The target is an acyl-CoA thioesterase from Pseudonocardiaceae, possibly a single domain of it: MSHTLTHRVPFADTDASGRIHWSSVFRWVELAEHELLRAAGVVDVGPFPRRAAEVSYLRGLAAGDEVEIRLDVVRTGRTSVTYGWQVTRDGEVCVEGGHTVVHVDGDGRPAPWPVPAAVSPGR

The starting design is a 92-residue minibinder: MLSRALEEYREEMEPDDFEFLYKMVKELKEIYDKNGDNPTEAERKLLRERLKEAEKRGIDVGTVSFFFLAAFPEIELEDYARVNKILYRQLQ

This is the structural model for those sequences.
């Protein structure tokens, strides 16, 4: 199961050299994650704790670059989801990685993702 | 052999609950494959009965949904969203 987000690298996500700040990609990937979960019907998309993350920086990105962020669900557990992702520019992988999200309840404890409040106004 | 995702579920729950979930998500997959978004009244009734049984076991519909994804990981996002709609509608 996958989702693709198109994104133009904003100047705010770069450093003084004009290259992306190393952490910027995680914000873009989280946005794609929330879009994927919302599209799947999950109403509470987070943010939730990250248990692990891996990233490889293969090619540089700069302000104004048009990228595609592909996010794949690699594995689901009772209280966790593991994603794999790639950031591509013109079909070339620039950044790739993965991360694991743990769902927590209101007390901060690991718990299964809650069901959306299933209220239909019409019957 | 079970996938790694399903093995994690099996390790974390009672064997009877795992077998119940596995049967339930296979039934849901068959309903979807046959009728898409439009389950028959008999199929909707079956799903409501399964959801009531899940509730008795302490298994919420979110767990059913994510277990389904673990069992059928190749599913496309649009199809998964439709399966979730079918499932959640039975709670209303």
């Amino acid at each position: 199961m996958s989702h693709t987000l198109t994104h133009r690298v904003p100047f705010a996500d770069t450093d003084a050299s004009g290259r992306i700040h190393w952490s910027s990609v995680f914000r873009w990937v989280e946005l794609a994650e929330h879009e994927l979960l919302r599209a799947a019907g999950v109403v509470d998309v987070g943010p939730f704790p990250r248990r692990a993350a891996e990233v490889s920086y293969l090619r540089g990105l700069a302000a104004g670059d048009e990228v595609e962020i592909r996010l794949d669900v690699v594995r689901t557990g009772r209280t966790s989801v593991t994603y794999g992702w790639q950031v591509t520019r013109d079909g070339e992988v620039c950044v790739e990685g993965g991360h694991t999200v743990v769902h927590v309840d209101g007390d901060g404890r690991p718990a299964p993702w809650p069901v959306p409040a299933a209220v239909s106004p019409g019957r | 052999m079970l996938s790694r995702a399903l093995e994690e579920y099996r390790e974390e729950m009672e064997p009877d609950d795992f077998e119940f979930l596995y049967k339930m998500v296979k039934e849901l997959k068959e309903i979807y494959d046959k009728n898409g978004d439009n389950p028959t009244e008999a199929e909707r009734k079956l799903l409501r009965e399964r959801l009531k049984e899940a509730e008795k076991r302490g298994i919420d519909v979110g767990t059913v949904s994510f277990f389904f994804l673990a069992a059928f990981p190749e599913i496309e996002l649009e199809d998964y969203a439709r399966v979730n709609k079918i499932l959640y509608r039975q709670l209303q």

The site on the target includes a strand and loop running from Arg75 to Val81, a helical patch at Ala39 and Ala40, the N-terminal Met1, and a proline-rich loop around Trp113. The binder faces it mainly with helices 1, 4 and 5. All structures and changes in binding described here are predictions, not measurements. Every edit is to the binder. Each design is built from the best design so far and compared with it, and its edits carry forward only if it comes out ahead.

What happens with Ala5Thr, Glu8Arg, Tyr80Phe and Tyr88Arg?

Result: Predicted affinity falls, and no reliable pose emerges. Glu8 forms a salt bridge with target Arg75, which Ala5 only grazes, so an arginine at 8 probably brings repulsion. Tyr80 rests on target Met1 and Ala40, and Tyr88 on target Val115 and Pro116, a nonpolar surface with little to offer a charge. The four effects cannot be separated.

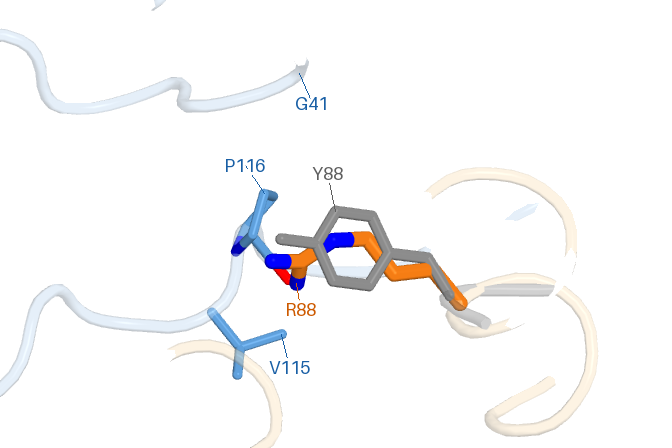
Tyr88Arg, overlaid on the earlier pose near target Val115 and Pro116, with the old side chain gray, the new one orange and target residues blue. Here and below, any dashes link polar atoms that lie close in one sampled model; a bond that most other predictions lack is treated as absent in the text.

How does the binder fare with Phe66Met and Ile75Met?

Result: It comes out far behind in the prediction, without a dependable pose. Phe66, on helix 4, sits against target Val42, Thr76, Val81 and Trp113, whereas the loop residue Ile75 just brushes target Met1. Trading a flat, rigid ring for a flexible chain is the likelier cause.

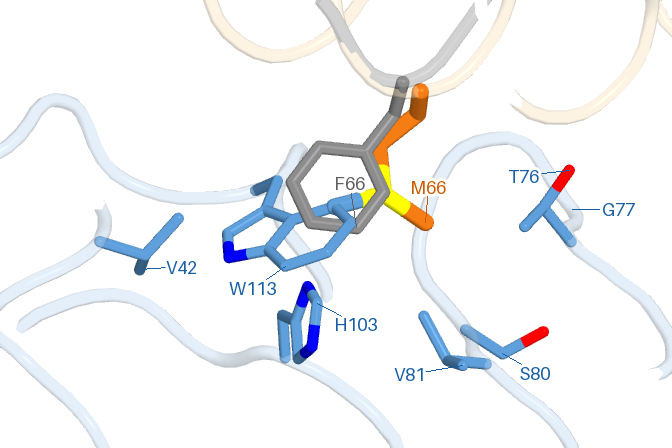
Phe66Met among target Val42, Thr76, Val81 and Trp113.

What do Tyr9Phe and Leu69Ala do?

Result: Predicted affinity is lower, and the placement is uncertain. Tyr9, on helix 1, lies along target Gly77 and Arg78 and hydrogen-bonds to the Gly77 backbone, which a phenylalanine side chain cannot do. Alanine at 69 may also leave a gap where leucine meets target Met1 and Thr76.

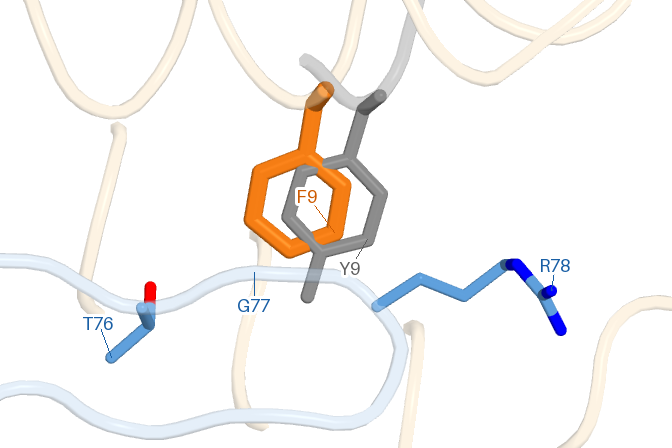
Tyr9Phe beside target Thr76, Gly77 and Arg78.

What about Tyr9Ile, Leu69Met, Ile75Met and Leu91Met?

Result: The set is predicted to be strongly deleterious, and yields no trustworthy pose. Isoleucine at 9 has neither the ring nor the hydrogen-bonding group that tyrosine presents to the target loop. Methionine at 69 may fit target Met1 and Thr76 less well than branched leucine. Ile75 and Leu91 are peripheral to begin with.

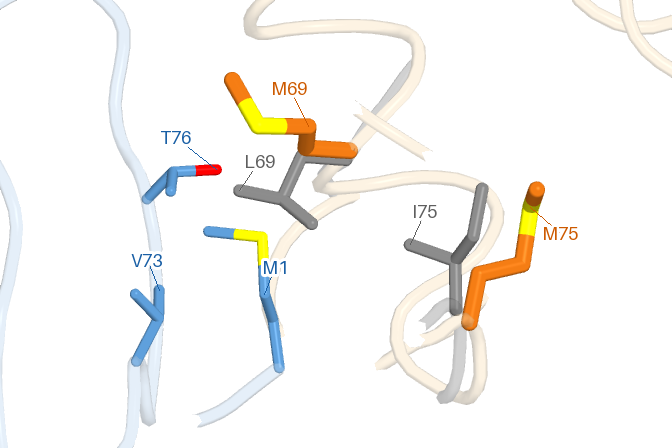
Leu69Met and Ile75Met, overlaid on the earlier pose near target Met1, Val73 and Thr76.

What follows from Tyr9Trp and Arg82Lys?

Result: Predicted affinity rises sharply, making this the best design so far. Trp9 still lies against target Gly77 and Arg78, but its hydrogen bond goes to the backbone of target Thr76 instead of Gly77. The indole offers a broader surface while retaining a donor. Position 82 makes no lasting contact as either residue, so Trp9 is the probable source of the gain, though it is not tested alone. Elsewhere, Phe66 loses touch with target Val42.

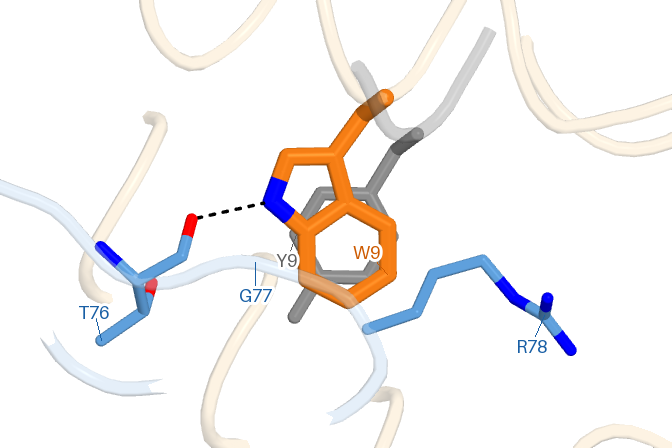
Tyr9Trp against target Thr76, Gly77 and Arg78.

How do Ala81Met and Tyr88Trp fare on helix 5?

Result: The design is far inferior by the score and cannot be placed with confidence. Ala81 sits against target Ala40, where a long methionine may not fit. Tyr88 rests on target Pro116, and without a pose there is no telling what the larger ring does.

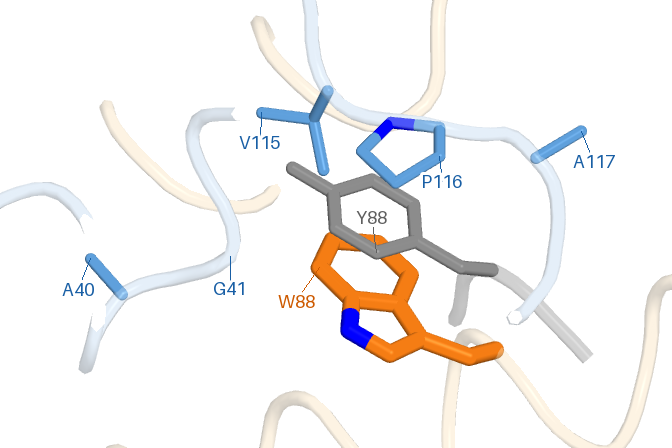
Tyr88Trp near target Val115, Pro116 and Ala117.

What is the effect of Leu69Phe and Asn84Arg?

Result: Predicted affinity drops steeply, with no settled pose. A rigid ring at 69 may not suit the space that leucine occupies between target Met1 and Thr76. Asn84 hydrogen-bonds to the backbone of target Ala40, and the much longer arginine might not reproduce that geometry.

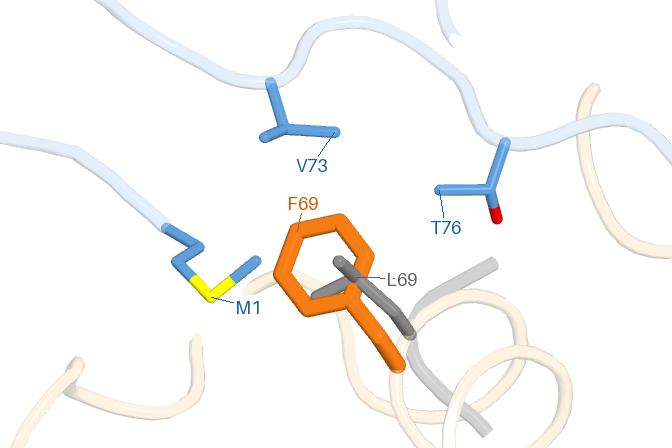
Leu69Phe beside target Met1, Val73 and Thr76.

What happens with Glu76Ser, Leu77Ala, Tyr80Phe and Tyr88Trp?

Result: The design comes out ahead in the prediction and becomes the best design so far. The pose shifts. Ala77 keeps target Met1, Ala39 and Ala40 but gives up leucine's reach to His3 and Leu36. Phe80 stays on target Met1 and exchanges Ala40 for Trp113. Trp88 spreads from target Pro116 onto Pro114 and Val115, while position 76 remains marginal.

Elsewhere, Asp60 gains target Pro112, Ser65 gains target Trp113 and Phe66 gains target Arg78. Val61 leaves target Val115, and Asn84 loses its hydrogen bond. A smaller residue at 77 may let the binder settle toward the proline-rich loop. Tyr80Phe and Tyr88Trp each appeared earlier in a losing design, so accompanying edits matter.

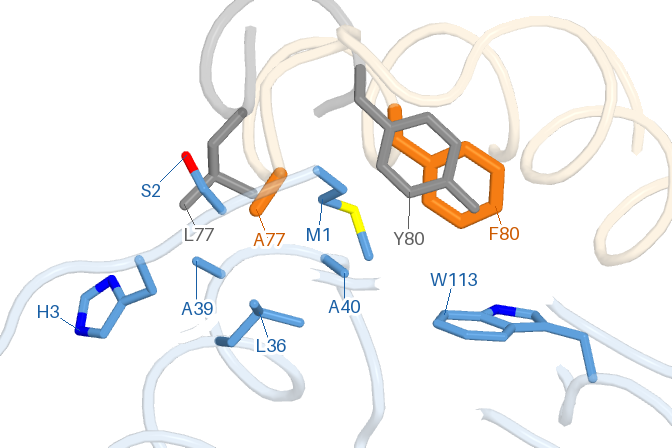
Leu77Ala and Tyr80Phe with target Met1, Ala39, Ala40 and Trp113.

What do Ser65Phe and Asn84Leu bring?

Result: Predicted affinity is lower. Phe65 contacts target Trp113 as serine did, and Leu84 rests on that ring, which asparagine only skimmed. Phe66 picks up target Ser80, but Trp88 loses target Pro114. The contacts do not clearly explain the decline, but adding hydrophobic bulk around this tryptophan brings no predicted benefit here.

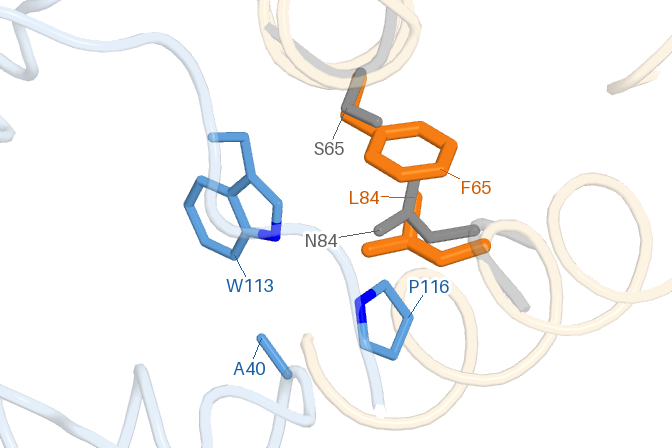
Ser65Phe and Asn84Leu near target Trp113 and Pro116.

How does the binder respond to Glu8Arg and Ala77Leu?

Result: It falls far behind in the prediction. The salt bridge to target Arg75 gives way to two positive charges close together. Leu77 again reaches target His3 and Leu36, and the pose moves: Phe80 regains target Ala40, while Ser65 loses target Trp113 and Phe66 loses target Thr76 and Thr79. Repulsion and a displaced helix 4 could both contribute.

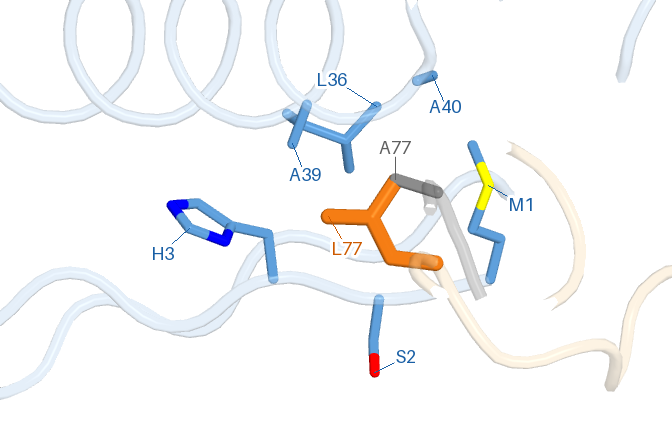
Ala77Leu among target Met1, His3, Leu36, Ala39 and Ala40.

What about Leu69Trp and Glu78Ser?

Result: Predicted affinity is much lower, and the pose is unresolved. Leu69 now nestles among target Met1, Thr76 and Trp113, where an indole is probably too large. Glu78, on helix 5, hardly reaches target Ala39, though serine there could make the helix less stable.

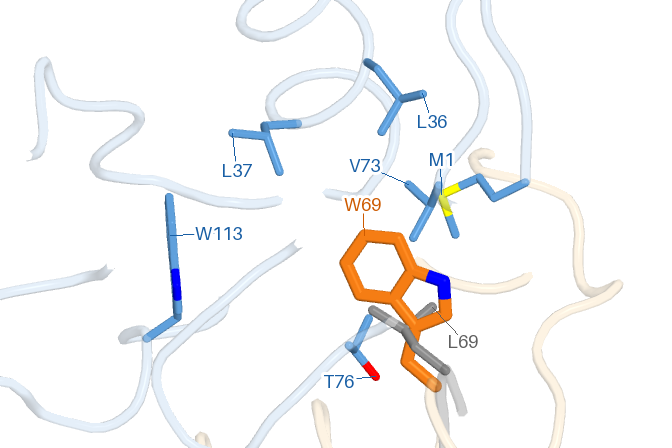
Leu69Trp near target Met1, Thr76 and Trp113.

What comes of Asp60Trp and Phe66Tyr?

Result: The pair is predicted to be highly deleterious, leaving no reliable pose. Phe66 is by now surrounded by target Thr76, Arg78, Thr79, Val81, His103, Pro112 and Trp113. So enclosed a spot may have neither room nor a partner for an added hydroxyl. Tryptophan at loop position 60 could also crowd target Pro112, which aspartate already touches.

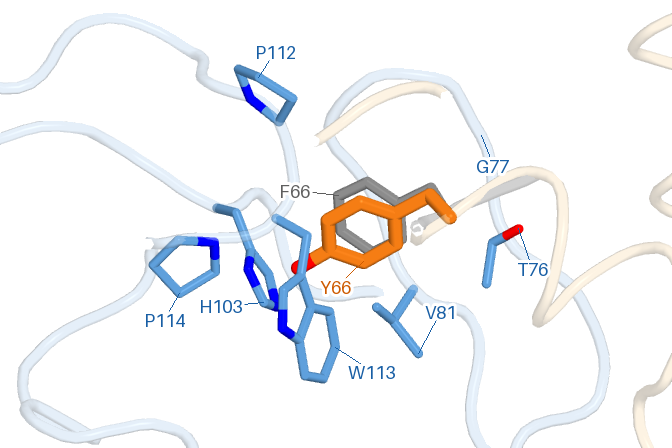
Phe66Tyr, overlaid on the earlier pose among target Thr76, Val81, His103 and Trp113.

How do Ala5Met, Gly62Asn, Ile75Leu and Phe80Tyr fare?

Result: Predicted affinity falls a long way. Gly62, on helix 4, makes a backbone-to-backbone hydrogen bond with target Trp113. Asn62 instead uses its side chain to bond to the backbone of target Trp113 and Val115. Met5 adds target Val74 to its contact with Arg75, Leu75 stays peripheral, and Tyr80 swaps target Trp113 for Ala40.

Glu8 gains packing on target Arg75, but Asp60 loses target Pro112, Ser65 loses target Trp113 and Phe66 loses packing on target Thr76. A side chain at 62 may prop the surfaces apart, outweighing its new bonds.

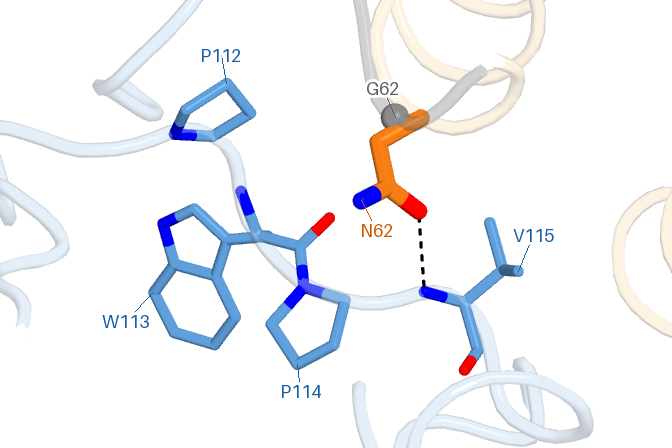
Gly62Asn beside target Pro112, Trp113, Pro114 and Val115.

What is the effect of Ala54Leu and Gly58Glu?

Result: Predicted affinity is higher, and this becomes the best design so far. Neither position, on helix 3 and the following loop, has a persistent target contact before or after. Val61 regains target Val115, Trp88 trades target Pro114 for Trp113, and Leu69 loses target Trp113. The contacts do not explain the gain, which may arise indirectly from steadying the binder just before helix 4.

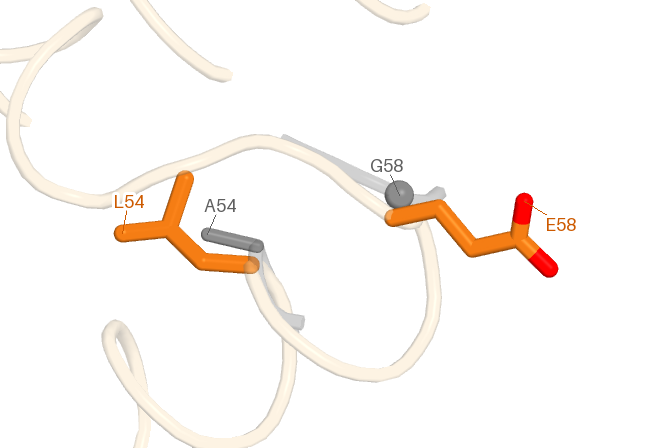
Ala54Leu and Gly58Glu, with no target residue near enough to be drawn.

What happens with Met13Asp, Pro73Ile, Ile75Met and Glu78Tyr?

Result: The design is much inferior by the score and has no dependable pose. Pro73 makes a backbone-to-backbone hydrogen bond with target Met1, and its ring may hold the loop in shape for it. The other replaced residues only skim the target, so their part is unclear.

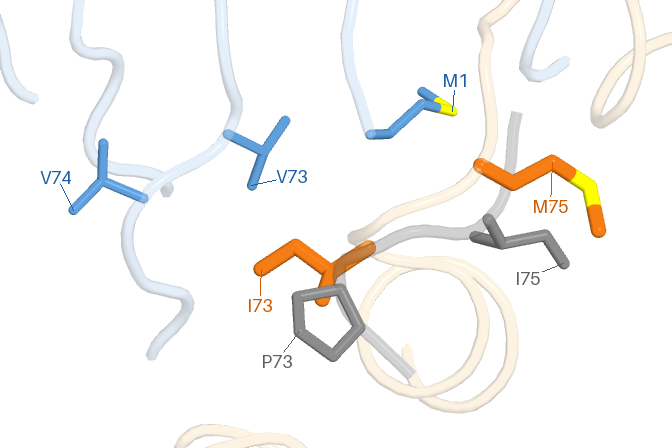
Pro73Ile and Ile75Met near target Met1, Val73 and Val74.

What do Gly62Ile, Phe66Leu, Ile75Tyr and Glu78Asp do?

Result: Predicted affinity is far lower, with no convincing placement. Branched isoleucine probably obstructs the close approach of Gly62 to target Trp113, and leucine may underfill the space around Phe66. Positions 75 and 78 have little contact to lose.

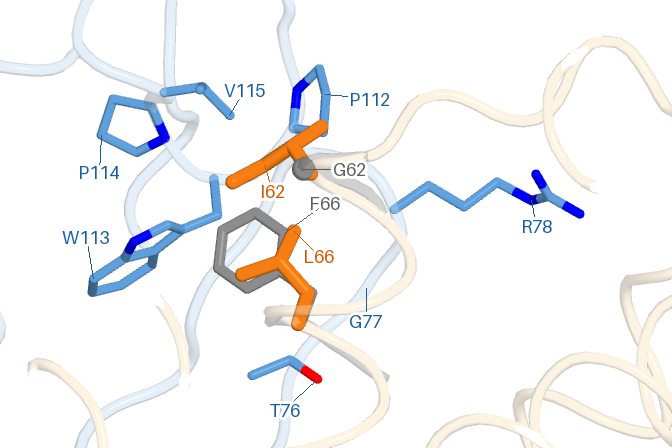
Phe66Leu and Gly62Ile, overlaid on the earlier pose near target Thr76, Pro112 and Trp113.

What about Gly62Tyr, Glu78Asn, Phe80Leu and Lys85Leu?

Result: The design comes out far behind in the prediction, its pose uncertain. Tyrosine puts a large ring where glycine meets the target backbone, and Leu80 removes the aromatic face lying on target Met1 and Trp113. Either could be responsible, since Glu78 is marginal and Lys85 makes no lasting contact.

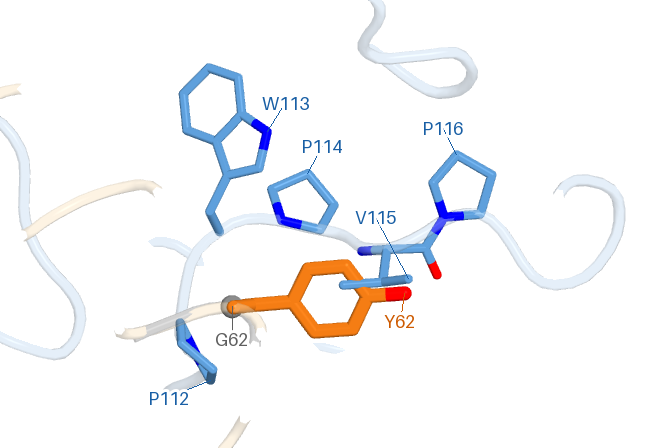
Gly62Tyr, overlaid on the earlier pose beside target Pro112 through Pro116.

How do Val61Ile and Ala70Phe fare?

Result: They are predicted to be strongly deleterious, and no firm pose is found. Both enlarge helix 4 residues. Val61 already touches target Val115, and Ala70 lies just short of target Thr76, where a phenyl ring could collide with the strand.

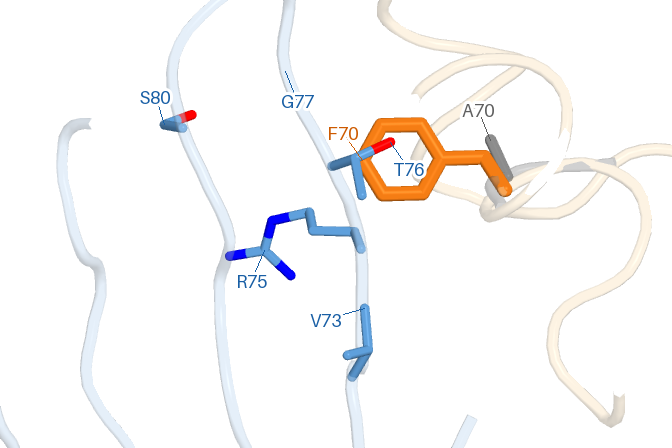
Ala70Phe, overlaid on the earlier pose near target Arg75, Thr76 and Gly77.

The best design overall carries Tyr9Trp, Ala54Leu, Gly58Glu, Glu76Ser, Leu77Ala, Tyr80Phe, Arg82Lys and Tyr88Trp. Its predicted affinity is far higher than the starting design's, and its interface is modelled with confidence.

Its sequence is: MLSRALEEWREEMEPDDFEFLYKMVKELKEIYDKNGDNPTEAERKLLRERLKELEKREIDVGTVSFFFLAAFPEISAEDFAKVNKILWRQLQ

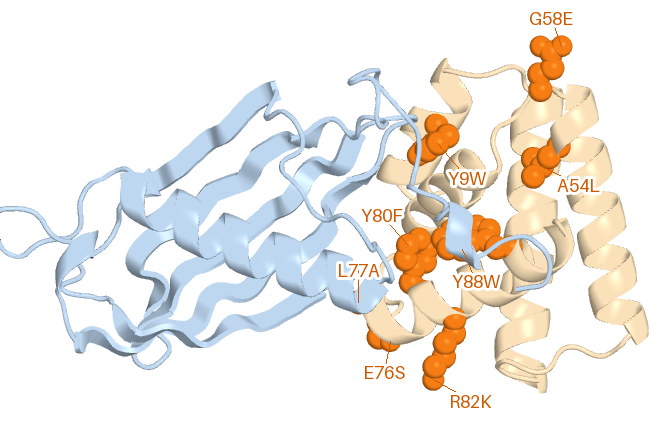
The final complex, with the target pale blue, the binder pale orange and side chains that differ from the start as orange spheres.

What does this target want from a binder?

The predictions favor well-fitted aromatic side chains with small residues between them, although edits always came in groups, so single preferences are inferences. On helix 1, they favor an acid at 8 opposite target Arg75, and tryptophan at 9 to cover the Thr76 to Arg78 stretch while donating a hydrogen bond. On helix 4, they favor phenylalanine at 66 in the central pocket, leucine at 69 against target Met1 and Thr76, and glycine at 62 for backbone pairing with target Trp113. Pro73 supplies another backbone bond, to target Met1. On helix 5, they favor alanines at 77 and 81 against target Ala40, Phe80 on target Met1 and Trp113, and Trp88 along the proline-rich loop.

They argue against a positive charge at 8, a side chain that cannot hydrogen-bond at 9, the replacements tried at 62, 66, 69 and 73, and extra bulk at 61, 65, 70, 77 or 81. New contacts can accompany a lower predicted affinity when others are displaced, while edits away from the interface, such as Leu54 with Glu58, can raise it.